Minibinder designs against a Streptomyces universal stress protein

The target is a universal stress protein from Streptomyces, or possibly one domain of it.

Target sequence: MQNERKARRGRVVVGVDGEKGSTAVLQRAAEEARRRDATLVAVMVWSPFGGEYVERMFPCPELSASQEALARDTLDAQCERASLPNDVPVEQRVAKGVPGPVLTSLARGAEDLLVVGRKRRQVLRWLRHTVDKYCLQNAASRVLVVTAP

Starting binder, 93 residues: MRRALLLRSIQEIVEAVVQAFRSLLERAERRKKYKDFDPDEVIEEFRENAEAQGFGDFDDLSEEDALKRLKNFLKLVAKMLRRFRKMLKASRR

Predicted structure:
């Protein structure tokens, strides 16, 4: 049986940005993790206010801690609202950086799946650099793009 | 001058941080999943605190005073984030 030979499961890494539709993206990623008998890794990426350069040159530990705590609270709230299944192992991670590079660095394995959301309601899609485009162009893993309502 | 360049850089940093914070609050408002959440309360409190600390007037400050004001501004943003987190936790029920 193929599952018996895959005792070393891959991971399903899902990027969560706390926007509308995050629960749909999480739910789809959890479904994929169940099918694959894999761990779901829910990741929220936060960026220092003012950018990494500002944080490096003018460090404020209190601000960094507050931003990280907010990211963790937001991720926890989104996972809770998504009503993720109990039979899928879920790991929550908060990471500092730029979403695309961070997410692709976390989903490196051939058995991994990277799940990202895409907003349907953007009027001028070409005006912005999106996480889904970056991941499709740069990920070593397979990428699933979920269009959120 | 070097002082003028420093003060202009600090102003740009303050504006970038304010924009990031405002964007965060606007995203929370659009989610509408937190019943009774009122981002306007957070925005108003932030505005009042920023005005009280003079965060829009860096003219004629020494380099030391400008850096001190920037540090205090960043601490204010941290405080406002803690208030925002409390509001979000309360609205999750």
């Amino acid at each position: 049986m193929q599952n018996e030979r895959k005792a070393r499961r891959g991971r399903v890494v899902v990027g969560v940005d706390g926007e509308k539709g995050s629960t749909a993206v999480l739910q789809r990623a959890a479904e994929e993790a169940r099918r694959r008998d894999a761990t779901l890794v829910a990741v929220m990426v936060w960026s220092p206010f003012g950018g990494e350069y500002v944080e490096r040159m003018f460090p404020c530990p209190e601000l960094s801690a507050s931003q990280e705590a907010l990211a963790r609270d937001t991720l926890d709230a989104q996972c809770e609202r998504a009503s993720l299944p109990n039979d899928v192992p879920v790991e929550q991670r908060v990471a500092k950086g730029v979403p695309g590079p961070v997410l692709t660095s976390l989903a490196r394995g051939a058995e991994d799946l990277l799940v990202v959301g895409r907003k349907r309601r953007q009027v001028l899609r070409w005006l912005r650099h999106t996480v889904d485009k970056y991941c499709l162009q740069n990920a070593a893993s397979r990428v699933l793009v979920v269009t959120a309502p | 001058m070097r002082r003028a360049l420093l003060l202009r850089s600090i102003q740009e940093i303050v504006e970038a941080v304010v924009q990031a914070f405002r964007s965060l609050l606007e995203r929370a408002e659009r989610r509408k999943k937190y019943k009774d959440f009122d981002p306007d309360e957070v925005i108003e409190e932030f505005r009042e605190n920023a005005e009280a600390q003079g965060f829009g007037d860096f003219d004629d400050l020494s380099e030391e005073d400008a850096l001190k004001r920037l540090k205090n501004f960043l601490k204010l943003v941290a405080k406002m984030l803690r208030r925002f987190r409390k509001m979000l936790k309360a609205s999750r029920r």

The site on the target ran from a nonpolar patch (F49, V54, F58, C60, L63), along a helix bearing S66, L70, D73 and R81, to a loop containing G18 and E19. The binder faced it with helices 1 and 3. All structures and binding outcomes here were computed, not measured. Each design added substitutions to the best binder so far, called the parent sequence.

1. The binder received Y34→F, L74→V and R92→L. Y34 had no lasting contact, L74 lay against target C60 and L63, and R92 formed salt bridges with target D76 and E80. The design was predicted to bind less tightly, and the parent sequence was kept. No reliable pose emerged, but a shorter nonpolar side chain at 74 and the lost charge at 92 were both plausible costs.

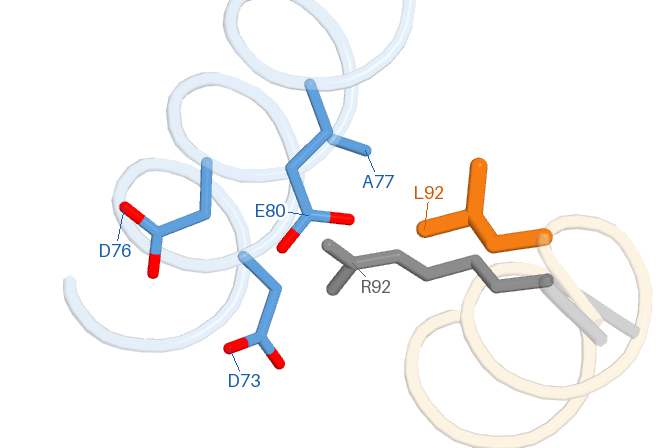
R92→L near target D73, D76, A77 and E80, with the old side chain gray, the new one orange and target residues blue. Each close-up shows one of several predicted models, with close polar atoms joined by dashes; the description keeps to bonds found in a majority of the models.

2. The substitutions were A20→V, R27→K and Y34→D. A20 rested on target F49, R27 paired with target E19, and Y34 made no regular contact. Together they weakened predicted binding and were dropped. The binder could not be placed with confidence, which left the cause unknown.

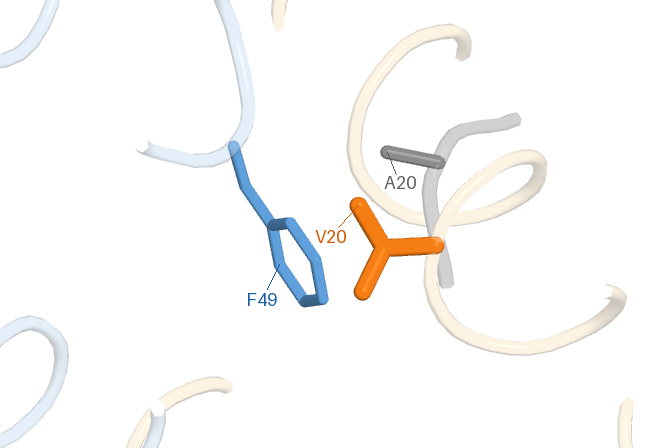
A20→V beside target F49, with the variant laid onto the earlier design's pose.

3. This design combined S9→Y, A16→Q and R82→E. S9 had no stable partner, A16 grazed target G50, and R82 grazed target S66. The set appeared highly beneficial to predicted binding and became the parent sequence. Y9 reached target F58 and E82 hydrogen-bonded to S66, while Q16 still only brushed G50. Binder K89 lost its salt bridge to target D73, though binder R85 settled closer against that residue. Aromatic contact and an acceptor for the serine hydroxyl may both have helped.

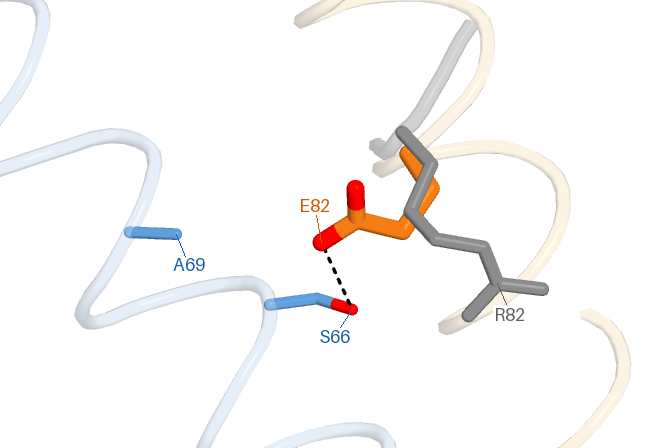
R82→E with target S66 and A69.

4. R27→L and L74→Q came next. R27 now only skimmed target E19, and L74 contacted target C60 and L63. The binder was expected to bind less tightly, so neither was retained. The pose shifted: L27 met target T74 and Q78, Q74 hydrogen-bonded to the target F58 backbone, and binder I13 moved from target V54 and F58 to F49. The new bond may not have repaid placing an amide in nonpolar surroundings.

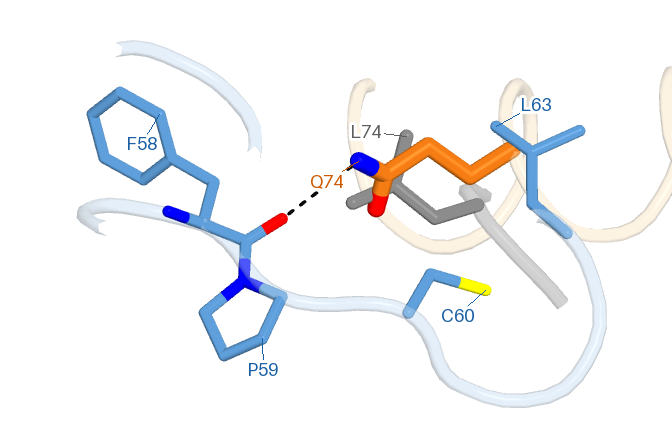
L74→Q among target F58, P59, C60 and L63.

5. Helix 1 took V17→T, S23→K and E26→R. Of the old residues, only V17 had a consistent partner, target F49. The substitutions reduced computed binding and were discarded. T17 still touched F49, but binder F21 no longer did, and K23 and R26 found no partners. Threonine exchanges one of valine's methyls for a hydroxyl, which probably suited the aromatic ring less well.

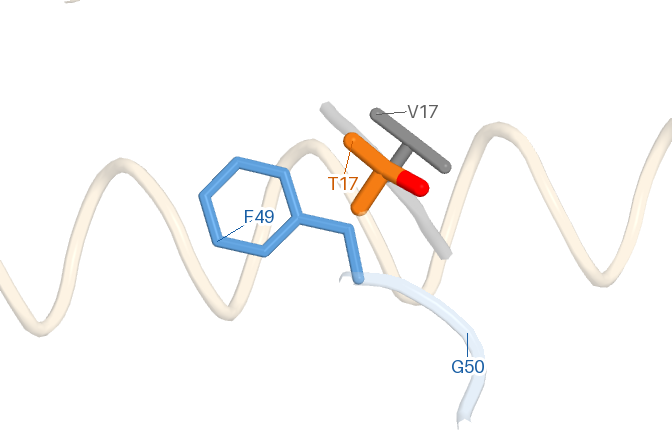
V17→T next to target F49 and G50.

6. Helix 3 took L74→I, K75→R and A78→S. L74 sat against target C60 and L63, K75 against E62, and A78 against E62 and L63. The combination appeared severely detrimental in the prediction and was not carried forward. There was no dependable pose. Branching near the backbone at 74, or a hydroxyl at the close-fitting 78, could have disturbed the fit around target L63.

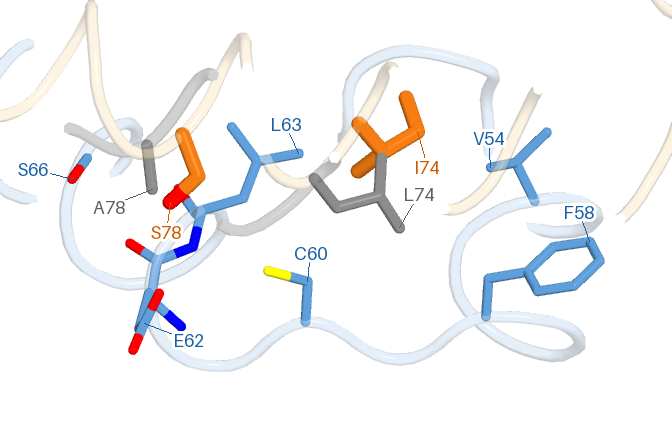
A78→S and L74→I with target V54, F58, C60, E62, L63 and S66.

7. R69→K was paired with L74→Q. R69 had no sustained contact, while L74 covered target C60 and L63. Binding was predicted to be looser, and the parent sequence stood. K69 remained unengaged. As in design 4, Q74 bonded to the target F58 backbone and binder I13 left target V54 and F58. The repeat pointed to glutamine as the likelier cause, although it was never tested alone.

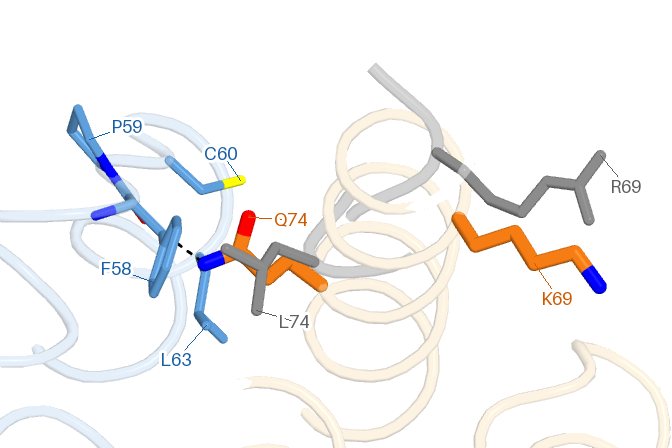
L74→Q and R69→K, shown with target F58, P59, C60 and L63.

8. V17→T and A20→E replaced residues that both leaned on target F49. They weakened modelled binding and were set aside. Both new side chains still touched F49, but binder F21 again lost it. As in design 5, the ring seemed to prefer nonpolar neighbours here.

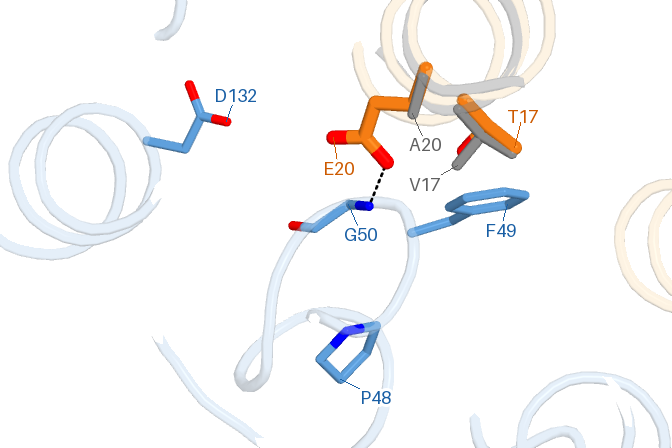
A20→E and V17→T near target P48, F49, G50 and D132, with the old binder laid onto the new pose.

9. The substitutions were F21→W, L24→F and L81→P. F21 touched target F49, L24 touched target L70, and L81 lay along target S66 and Q67. They appeared strongly detrimental to predicted binding and were dropped. No trustworthy pose was found. Proline lacks the backbone NH that a helix needs and may have distorted helix 3, though the larger rings could also have crowded the interface.

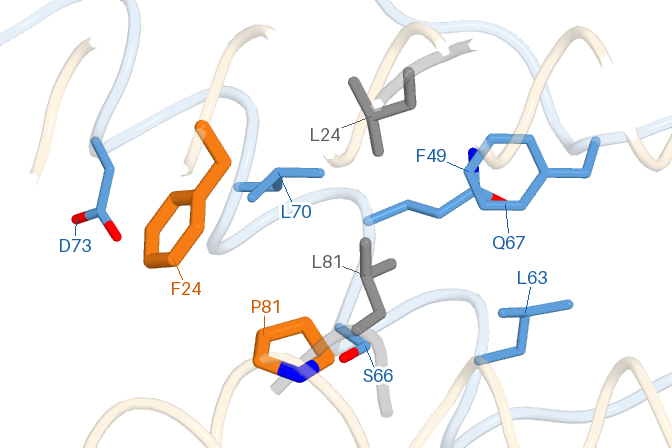
L81→P and L24→F with target F49, L63, S66, Q67, L70 and D73.

10. This design carried V18→I and R85→D. V18 had no persistent contact, whereas R85 stretched over target A69 and L70 and formed a salt bridge with D73. The binder was predicted to bind far less tightly, leaving the parent sequence unchanged. Its placement was uncertain. Aspartate probably replaced attraction to D73 with repulsion, and was too short to cover the same surface.

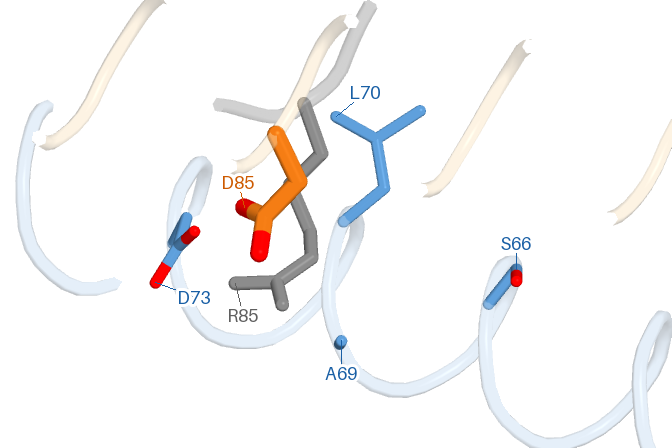
R85→D facing target S66, A69, L70 and D73.

11. K33→E, L74→M and K89→Q were made together. K33 grazed target R81, L74 contacted target C60 and L63, and K89 touched target D73. They had little effect on computed binding and were not adopted. E33 formed a salt bridge with R81 and a hydrogen bond to target Q78, M74 kept leucine's partners, and Q89 hydrogen-bonded to D73. Methionine seemed a tolerable nonpolar stand-in, but the added polar contacts brought no clear net gain.

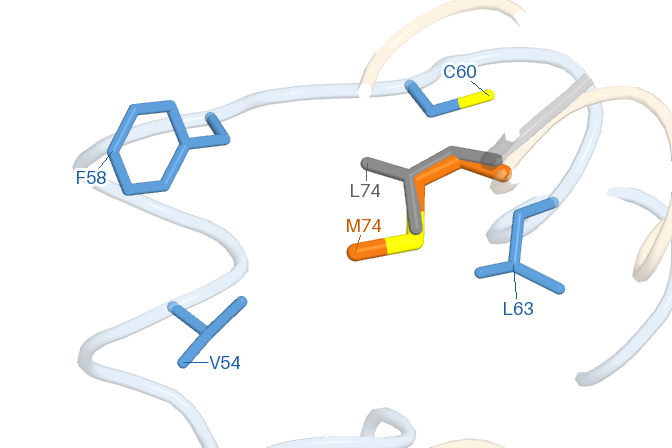
L74→M among target V54, F58, C60 and L63.

12. The binder received K33→Q, F84→M and K89→W. K33 brushed target R81, F84 rested on target L70, and K89 on target D73. The set appeared detrimental to modelled binding and was discarded. None of the new residues held a contact, and binder F21 lost target F49. The reduced contact along the target helix was a likely contributor.

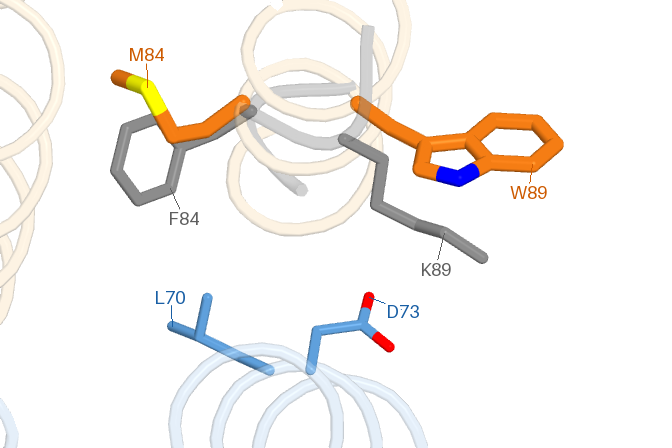
K89→W and F84→M with target L70 and D73.

13. L24→Q, E26→R and R27→L altered the end of helix 1. L24 touched target L70, E26 had no regular partner, and R27 skimmed target E19. The design was predicted to bind more tightly and became the parent sequence. Q24 kept L70 and hydrogen-bonded to target T74, R26 formed a salt bridge with E19, and L27 met target G18 and Q78. Binder M1 and L6 replaced Y9 and I13 against target F58. R26 and L27 had each appeared in a design that fared worse, so their value may have depended on the accompanying substitutions.

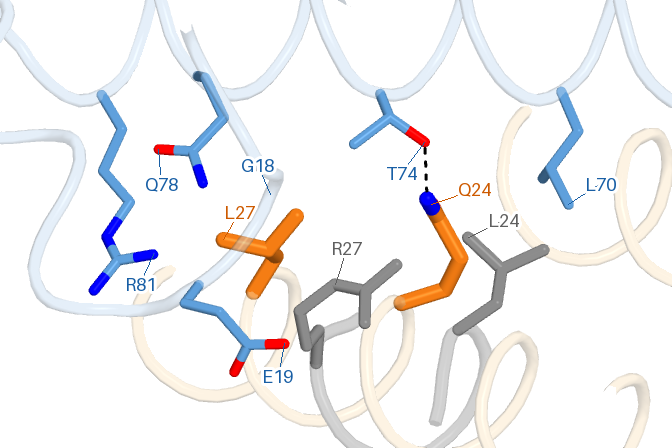
R27→L and L24→Q near target G18, E19, L70, T74, Q78 and R81, with the old binder laid onto the new pose.

14. Helix 3 took L70→M and L74→K. Binder L70 lay against target F58, and L74 against C60 and L63. The pair greatly weakened predicted binding and was dropped. Both kept their partners, and K74 added a hydrogen bond to the F58 backbone. Placing a charge in this nonpolar patch probably cost more than that bond returned.

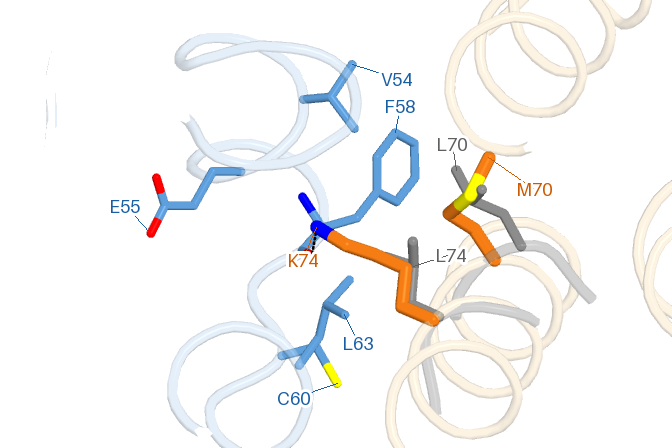
L74→K and L70→M with target V54, E55, F58, C60 and L63.

15. S23→K was paired with L70→F. S23 now hydrogen-bonded to the target G18 backbone, and binder L70 touched target F58. The pair appeared beneficial to computed binding and was kept. K23 bonded to the target D17 backbone and formed a salt bridge with E19, while F70 covered both target V54 and F58. Charge pairing and broader nonpolar contact could each have contributed. K23 had found no partner in design 5, suggesting that design 13 had brought the loop within reach.

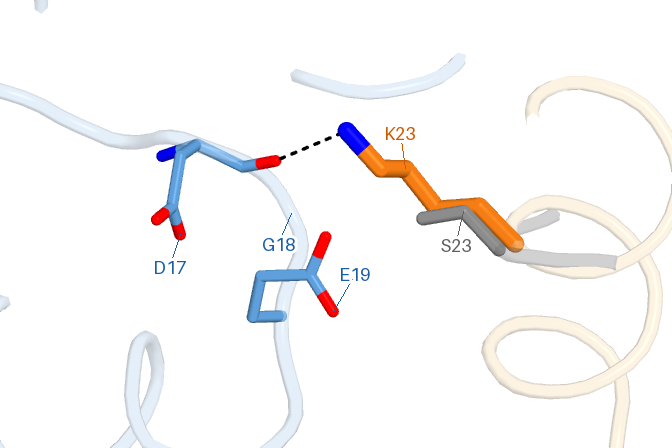
S23→K beside target D17, G18 and E19.

Design 15 was the best overall, with a confidently modelled interface and far better predicted binding than the starting binder. It carried S9→Y, A16→Q, S23→K, L24→Q, E26→R, R27→L, L70→F and R82→E.

Final sequence: MRRALLLRYIQEIVEQVVQAFRKQLRLAERRKKYKDFDPDEVIEEFRENAEAQGFGDFDDLSEEDALKRFKNFLKLVAKMLERFRKMLKASRR

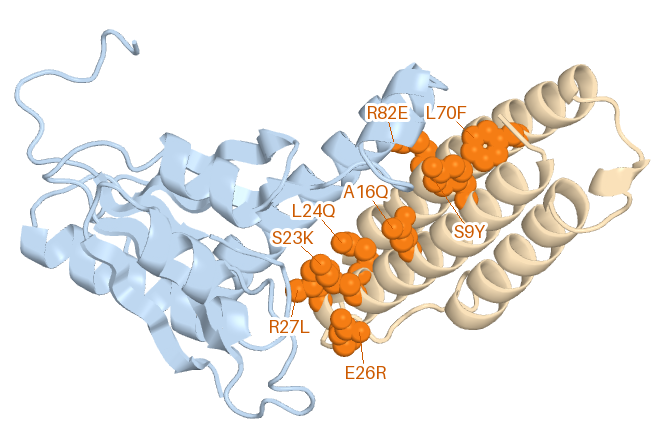
The final complex, with the target pale blue, the binder pale orange and side chains that differ from the start as orange spheres.

Because substitutions always came in groups, preferences at single positions remained inferences. The predictions favored nonpolar cover for the target's nonpolar patch: binder I13, V17, V77 and L81 around F49, binder L6, Y9, L67 and F70 over Y53, V54 and F58, and binder L74 and a small A78 against L63. Elsewhere they favored polar matching, with binder E82 and Q24 hydrogen-bonding to target S66 and T74, and L27 lying against target Q78. Positive side chains suited the target's acids: binder K23 and R26 at E19, R85 and K89 at D73, and R31 and R92 at E80.

The predictions disfavored designs with polar residues at binder 17, 20 or 78, proline within helix 3, or an acid facing target D73. At binder 74 they favored leucine and tolerated methionine, while every design with a polar or β-branched side chain there fared worse, even when it gained a hydrogen bond.